# Minibinder variants against a TIGR02301 family protein

The target was a TIGR02301 family protein from Hyphomicrobiales.

Target sequence: MAFWLGILPPALSAQDAPYEGKMLRIAEVLGSLHYLRNLCGETSNEWRERMDAIIAAEKPDEAERLRLVSSFNHGYRAFSDNYVRCTPSALAAIDRYMKEGESLSNELISRYGN

Starting binder sequence: MTLEELKEVVEELERIAIAAEEKGNRKPLPFFLYAEFLAGKLAFKKEREGSVSEEEVEETYRRIMKKYRLVQ

Computed backbone of the complex, before any changes:
């Protein structure tokens, strides 16, 4: 009995899942940085504006947009619920998230930039 | 080069990414984000330490431009 194995489907947005997964993590990183940088530095909307720039550049469908926004909000709430003062731990987290954002962006360039 | 001059470069990369997406080209977006995170590290250092040297800014600019040339 022959199975339906070995037939490759046409390329769809699902084949961009590694790209979307990294973009969702970047959105989460931006959310954490939005809270932590405002907690530890000059108050600004810089990181939220970066999220807005991603949405403007990606022009995602409604479902993808909601996932991006949800990831950003999750990153924000990860720290806003428990961090009320700029501590050494908050400063260390900022450093780690800045490095993670750089690494994720570099991975996207290497994989999708030619 | 100053941090403000580097931020102007990053703003231009943002404009390029948005314009490319309007034509269905997503390739410049990750490059803009890469540059943004690198410039953001220097901005955060300046906030913490009061200054960032022009040598550090120039090194960061060279890293960004090297990456940019590799994707062209």
């Amino acid at each position: 009995m022959a199975f339906w194995l070995g037939i490759l489907p046409p390329a769809l947005s699902a084949q961009d899942a590694p790209y979307e997964g990294k973009m969702l993590r970047i959105a989460e990183v931006l959310g954490s940085l939005h809270y932590l940088r405002n907690l530890c530095g000059e108050t600004s909307n810089e990181w939220r504006e970066r999220m807005d720039a991603i949405i403007a550049a990606e022009k995602p469908d409604e479902a993808e947009r909601l996932r991006l926004v949800s990831s950003f909000n999750h990153g924000y709430r990860a720290f806003s619920d428990n961090y009320v003062r700029c501590t050494p731990s908050a400063l260390a987290a900022i450093d780690r998230y800045m490095k993670e954002g750089e690494s994720l962006s570099n991975e996207l360039i290497s994989r999708y930039g030619n | 080069m100053t941090l403000e001059e580097l931020k102007e470069v990053v703003e231009e990369l943002e404009r390029i990414a948005i314009a490319a997406e309007e034509k269905g080209n997503r390739k410049p977006l990750p490059f803009f984000l890469y540059a943004e995170f690198l410039a953001g590290k220097l901005a955060f250092k300046k906030e913490r330490e009061g200054s960032v040297s022009e040598e550090e800014v120039e090194e960061t600019y060279r890293r960004i431009m090297k990456k940019y040339r590799l994707v062209q």

However plausible, the structures and binding effects described here were predicted, not measured.

Step 1. L70→I, in helix 3 of the binder, ranked about the same as the starting design, which remained the parent sequence. Neither leucine nor isoleucine made a steady contact with the target, so the change in branching had no evident bearing on the interface.

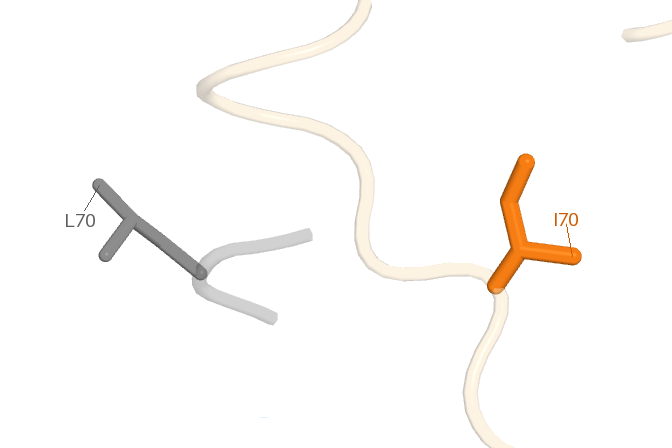
L70→I, with the old binder laid onto the new pose, the old side chain gray and the new one orange; target residues, blue in close-ups, are too distant to be drawn here. These views use one predicted model apiece and draw its polar contacts as dashes; a bond that most other predictions lack is treated as absent in the text.

Step 2. E21→G, in helix 1, had a large positive predicted effect. The glutamate had rested against target A57, E58 and K59, whereas glycine only grazed A57 and K59, and binder L29 gained a contact with target I54. Removing the side chain probably relieved crowding, and it also took a negative charge away from the acidic target E58. This variant became the parent sequence.

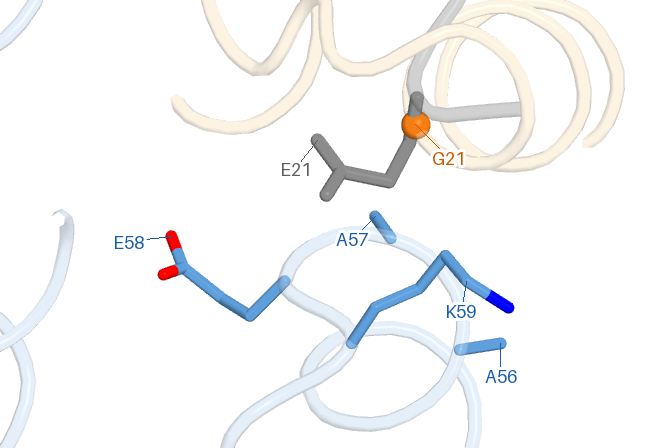
E21→G beside target A56, A57, E58 and K59.

Step 3. G21→D was strongly disfavored by the calculation. Aspartate pressed against target A57, which glycine had only brushed, and formed no salt bridge with target K59. The likely cost was the return of bulk and an unpaired charge to a tight spot. G21 was kept.

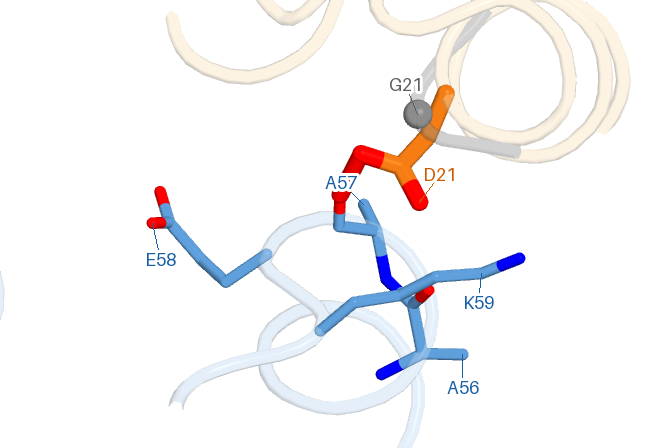
G21→D with target A56, A57, E58 and K59.

Step 4. With P30→L in helix 2, the ranking hardly moved. Leucine kept the proline's contacts with target L108 and I109 and also reached Y112, but binder L33 lost target I26 and binder F37 lost target W47. The hydrophobic gains and losses may have cancelled, and the edit was not carried forward.

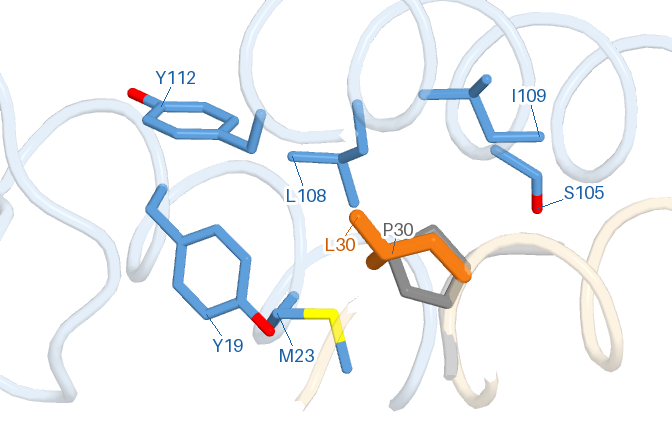
P30→L among target Y19, M23, S105, L108, I109 and Y112.

Step 5. P30→S had an essentially neutral predicted effect. Serine still lay against target L108 and I109, although binder K27 lost its hydrogen bond to the backbone of target N114. Since proline, leucine and serine fared alike, the position appeared tolerant of both size and polarity. The parent sequence retained proline.

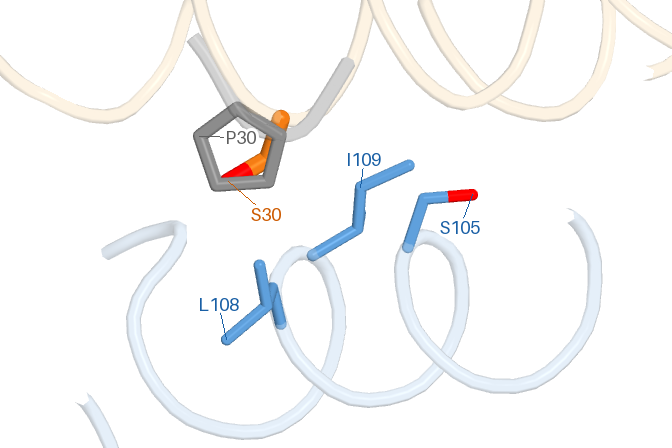
P30→S next to target S105, L108 and I109.

Step 6. F37→S, in helix 2, ranked level with the parent sequence. The phenylalanine ring had occupied a largely hydrophobic pocket formed by target I26, V29, L30, L33, W47, M98, G101 and E102, of which serine reached only E102. Binder L33 also lost target I26, and binder E47 came close to the like-charged target E42. Such changes would normally be costly, so the contacts did not explain the result. F37 stayed.

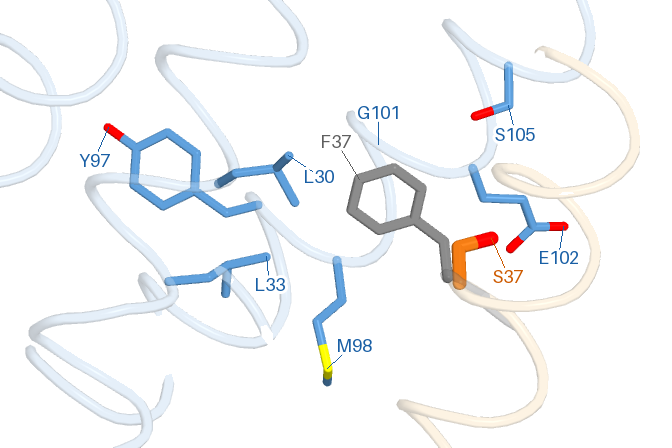
F37→S with target L30, L33, Y97, M98, G101, E102 and S105.

Step 7. G24→N, in the loop after helix 1, and L29→F, in helix 2, together ranked far worse. Asparagine lightly touched target K59, where glycine had made no steady contact. Phenylalanine kept the leucine's contacts with target I54, A57 and E58 and added M23, while binder K27 lost its hydrogen bond to target N114. The loop may have needed glycine's flexibility, or the ring may have been too bulky, but the effects could not be separated. Both edits were dropped.

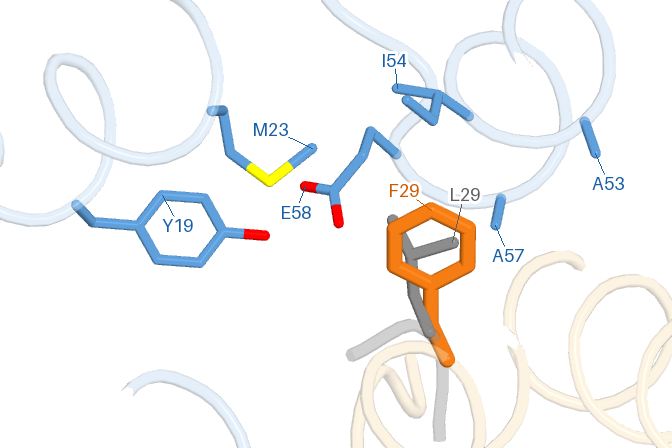
L29→F among target Y19, M23, A53, I54, A57 and E58.

Step 8. The calculation was indifferent to L70→Y. Even this larger aromatic side chain found no steady partner on the target from its place in helix 3. The hydrogen bond between binder K27 and target N114 disappeared, as in step 5, without evident cost. The parent sequence was unchanged.

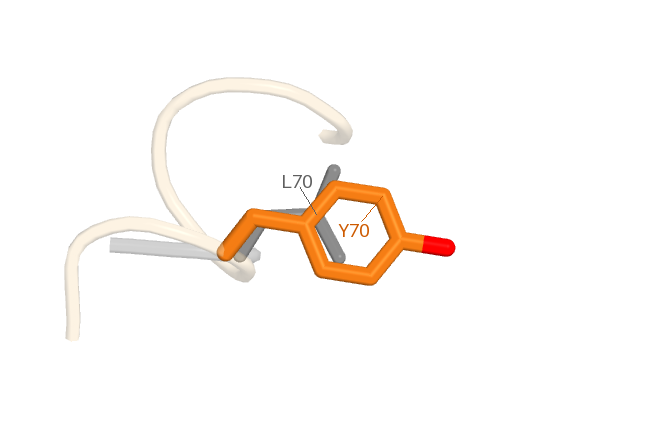
L70→Y, with no target residue near enough to be drawn.

Step 9. E22→R, in helix 1, was expected to leave affinity about where it was. Both side chains made only glancing contact with target K59, which was probably too loose an association for the charge reversal to matter. The edit was not kept.

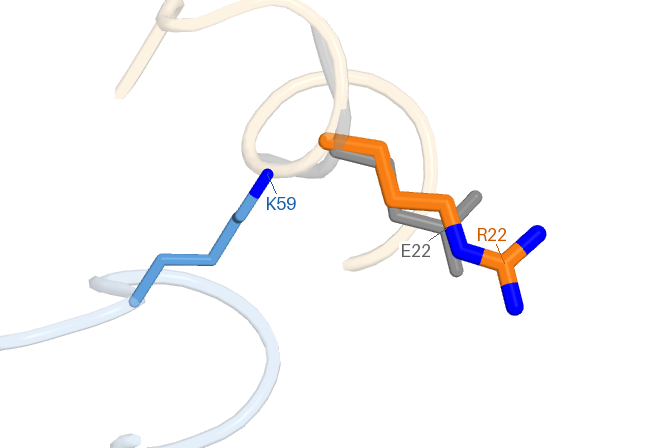
E22→R near target K59.

Step 10. The predicted effect of G24→F was negative. Neither residue at this loop position contacted the target steadily, but nearby binder R26 lost its salt bridge to target E58, and binder K27 its hydrogen bond to target N114. Glycine permits backbone angles that other residues adopt poorly, so replacing it may have distorted the loop, a reading also compatible with step 7. G24 was retained.

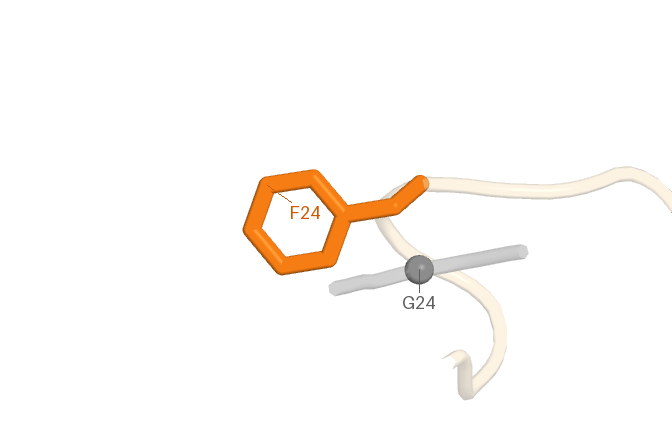
G24→F, with the old binder laid onto the new pose and no target residue within drawing range.

Step 11. With Y34→I in helix 2, the modelled interface deteriorated. Tyrosine had lain across target E102, N106 and I109; isoleucine kept N106 and I109 but exchanged E102 for S105. Binder L33 lost target M23, binder K27 lost its bond to target N114, and binder E47 approached the like-charged target E42. A short, branched side chain seemed a poor substitute for the long, flat tyrosine along this target helix. Y34 remained.

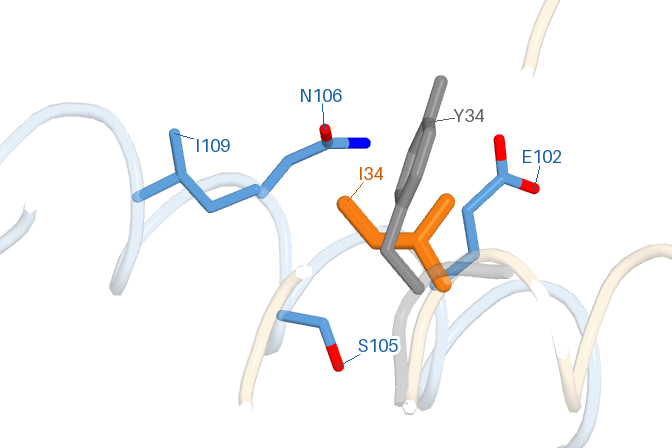
Y34→I facing target E102, S105, N106 and I109.

Step 12. E36→K and K41→Q, both in helix 2, were jointly favored by the calculation. Binder E36 had formed a salt bridge with target R50 while sitting near the like-charged E46. Lysine reversed that arrangement, pairing with target E46, lying near R50 and adding contact with W47. At binder position 41, glutamine replaced a salt bridge to target E102 with a hydrogen bond, keeping contact with target M98 but not K99. Binder F44 also gained target M98. The extra nonpolar contact may have helped, though neither edit could be credited alone. Both entered the parent sequence.

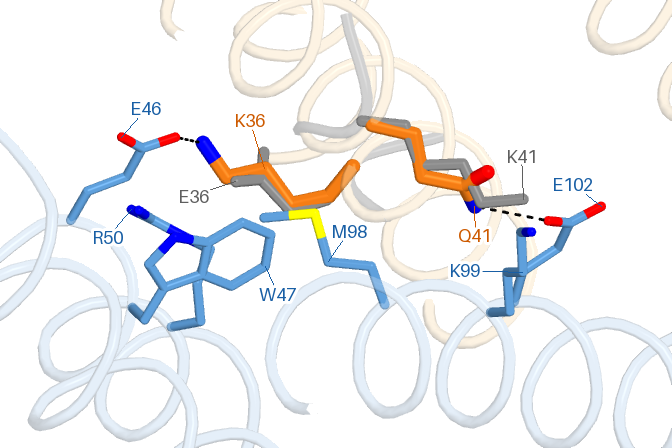
E36→K and K41→Q with target E46, W47, R50, M98, K99 and E102.

Step 13. Made together in helix 2, Y34→H and F37→Y were expected to reduce affinity. Histidine met the same target residues as tyrosine, E102, N106 and I109, with a smaller ring. Binder Y37 stayed in the hydrophobic pocket but lost target I26. Thinner coverage at position 34 or a hydroxyl in nonpolar surroundings at position 37 could have been responsible. Neither edit was carried forward.

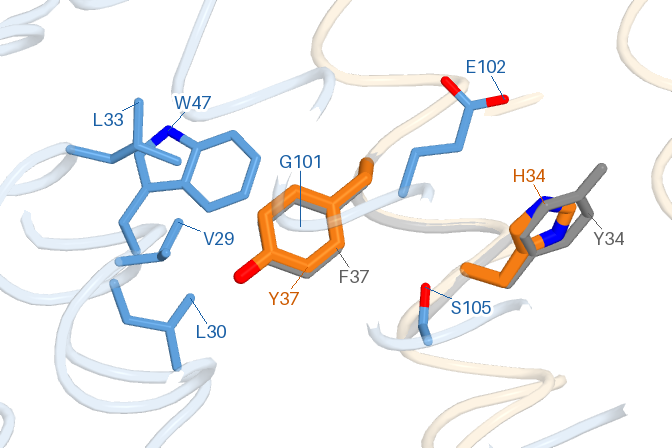
F37→Y and Y34→H with target V29, L30, L33, W47, G101, E102 and S105.

Step 14. R26→V in the loop, combined with E47→D in helix 2, made no clear difference to the ranking. Valine still touched target E58 but gave up the arginine's salt bridges to target D16 and E58 and its contact with Y19. Aspartate preserved the salt bridge to target R37, while binder F37 lost target M98. The loop's charge pairs may have contributed little, as is common when water competes for them, although compensation between the edits was possible. The parent sequence stood.

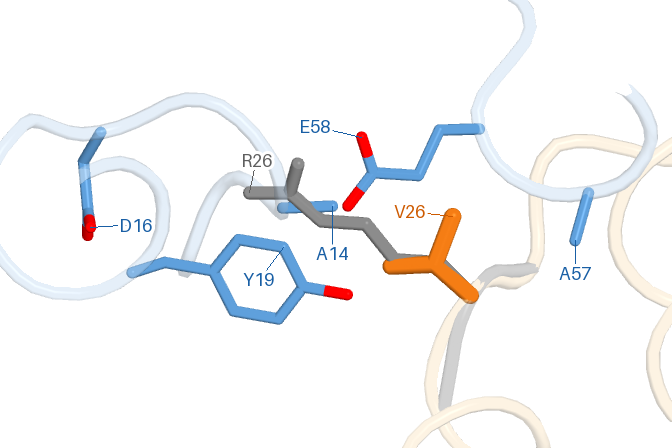
R26→V with target A14, D16, Y19, A57 and E58.

Step 15. K36→L in helix 2 and K67→M in helix 3 were, as a pair, neither favored nor disfavored. Leucine stayed against target W47 and R50 without the salt bridge to E46. Methionine traded a hydrogen bond to target N106 for nonpolar contact with I109. Binder F32 lost target R50, and binder F37 lost target M98. The result suggested that a positive charge at binder position 36 was not essential, at least alongside M67. Both lysines were kept.

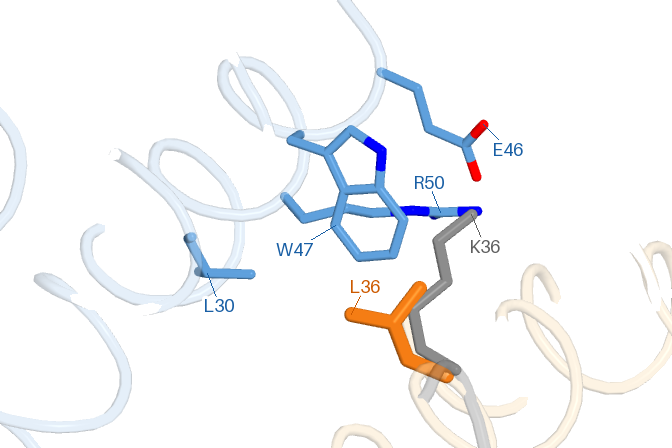
K36→L beside target L30, E46, W47 and R50.

Step 16. A17→L, in helix 1, ranked worse than the parent sequence. Alanine had just reached target A57, yet the larger leucine made no steady target contact. Binder E14 lost target A53, and binder I18 lost target A53 and A56. The added bulk probably shifted helix 1 away from this alanine-rich surface. A17 stayed in place.

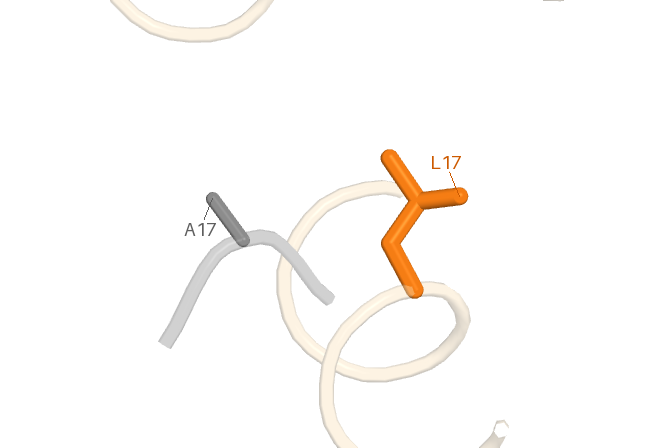
A17→L, with the old binder laid onto the new pose and no target residue close enough to appear.

Step 17. The calculation disfavored G21→I. Isoleucine sat against target A57, and binder E14 and I18 lost the same contacts as in step 16. A new hydrogen bond from binder R26 to the backbone of target E58 and a contact between binder F32 and target A53 did not make up the difference. Glutamate, aspartate and uncharged isoleucine had all ranked below glycine, which pointed to bulk as their shared problem. The edit was discarded.

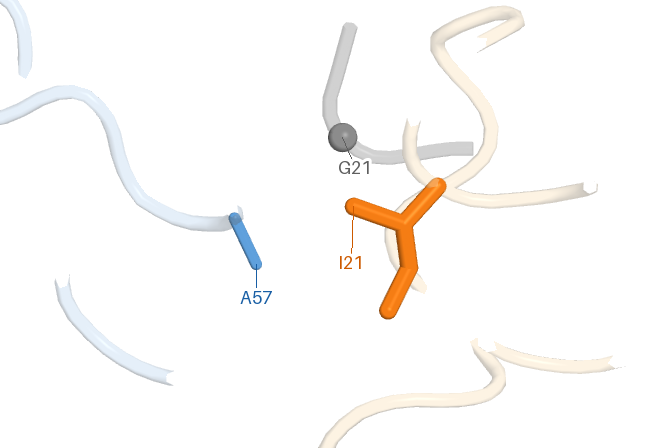
G21→I next to target A57.

Step 18. With F31→V in helix 2, the modelled interface improved. Both side chains contacted target I109, and no contact changed elsewhere, so the contacts offered no explanation. Possibly the compact valine supplied a hydrophobic partner that was easier to accommodate than the ring. The edit was carried forward.

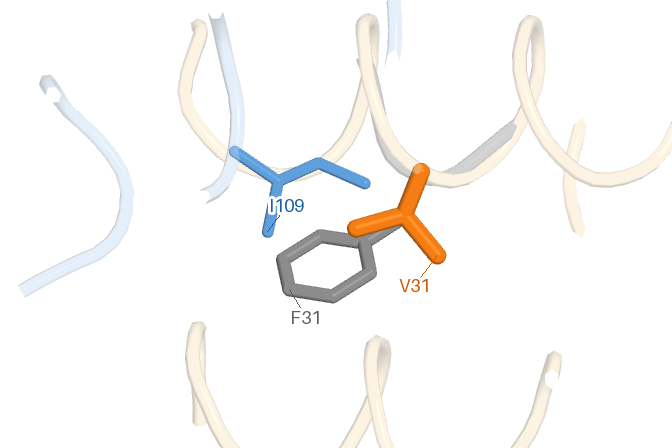
F31→V beside target I109.

The variant from step 18 was the best overall. It carried E21→G, F31→V, E36→K and K41→Q, ranked far better than the starting design, and had a confidently predicted interface.

Final binder sequence: MTLEELKEVVEELERIAIAAGEKGNRKPLPVFLYAKFLAGQLAFKKEREGSVSEEEVEETYRRIMKKYRLVQ

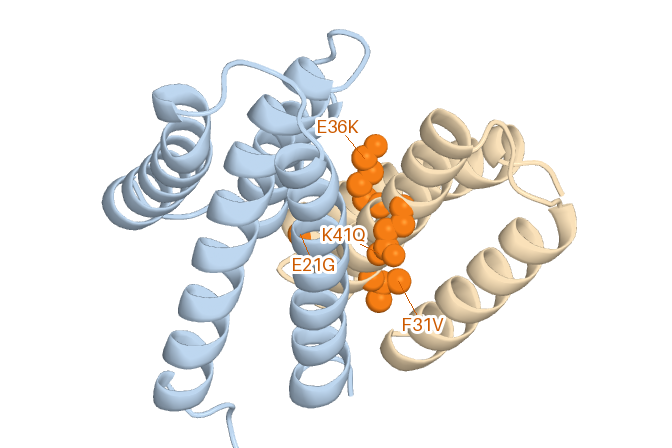
The whole final complex, with the target pale blue, the binder pale orange and the side chains that differ from the start as orange spheres.

The predictions favored a binder that laid a mostly hydrophobic face of helix 2 against the target's helices. Binder L29 and L33 met target I54, binder F37 occupied the pocket around target L30 and W47, and binder F44 covered target L91, I94 and M98. Those roles were inferred from contacts, and the tolerance of serine at position 37 showed that extensive contact need not mean a strict requirement. Beside target I109, the calculation preferred valine to phenylalanine at binder position 31 and tyrosine to isoleucine at 34. Among the polar residues, it favored binder K36 and Q41 as a pair, facing target E46 and E102 respectively.

The clearest predicted preference was for small residues where helix 1 passed target A57, namely glycine at binder position 21 and alanine at 17. Glycine was also favored at loop position 24. The edits to avoid were larger side chains at these sites, along with the combinations G24→N with L29→F and Y34→H with F37→Y. Binder positions 22, 30 and 70 accepted the substitutions tried with little predicted effect.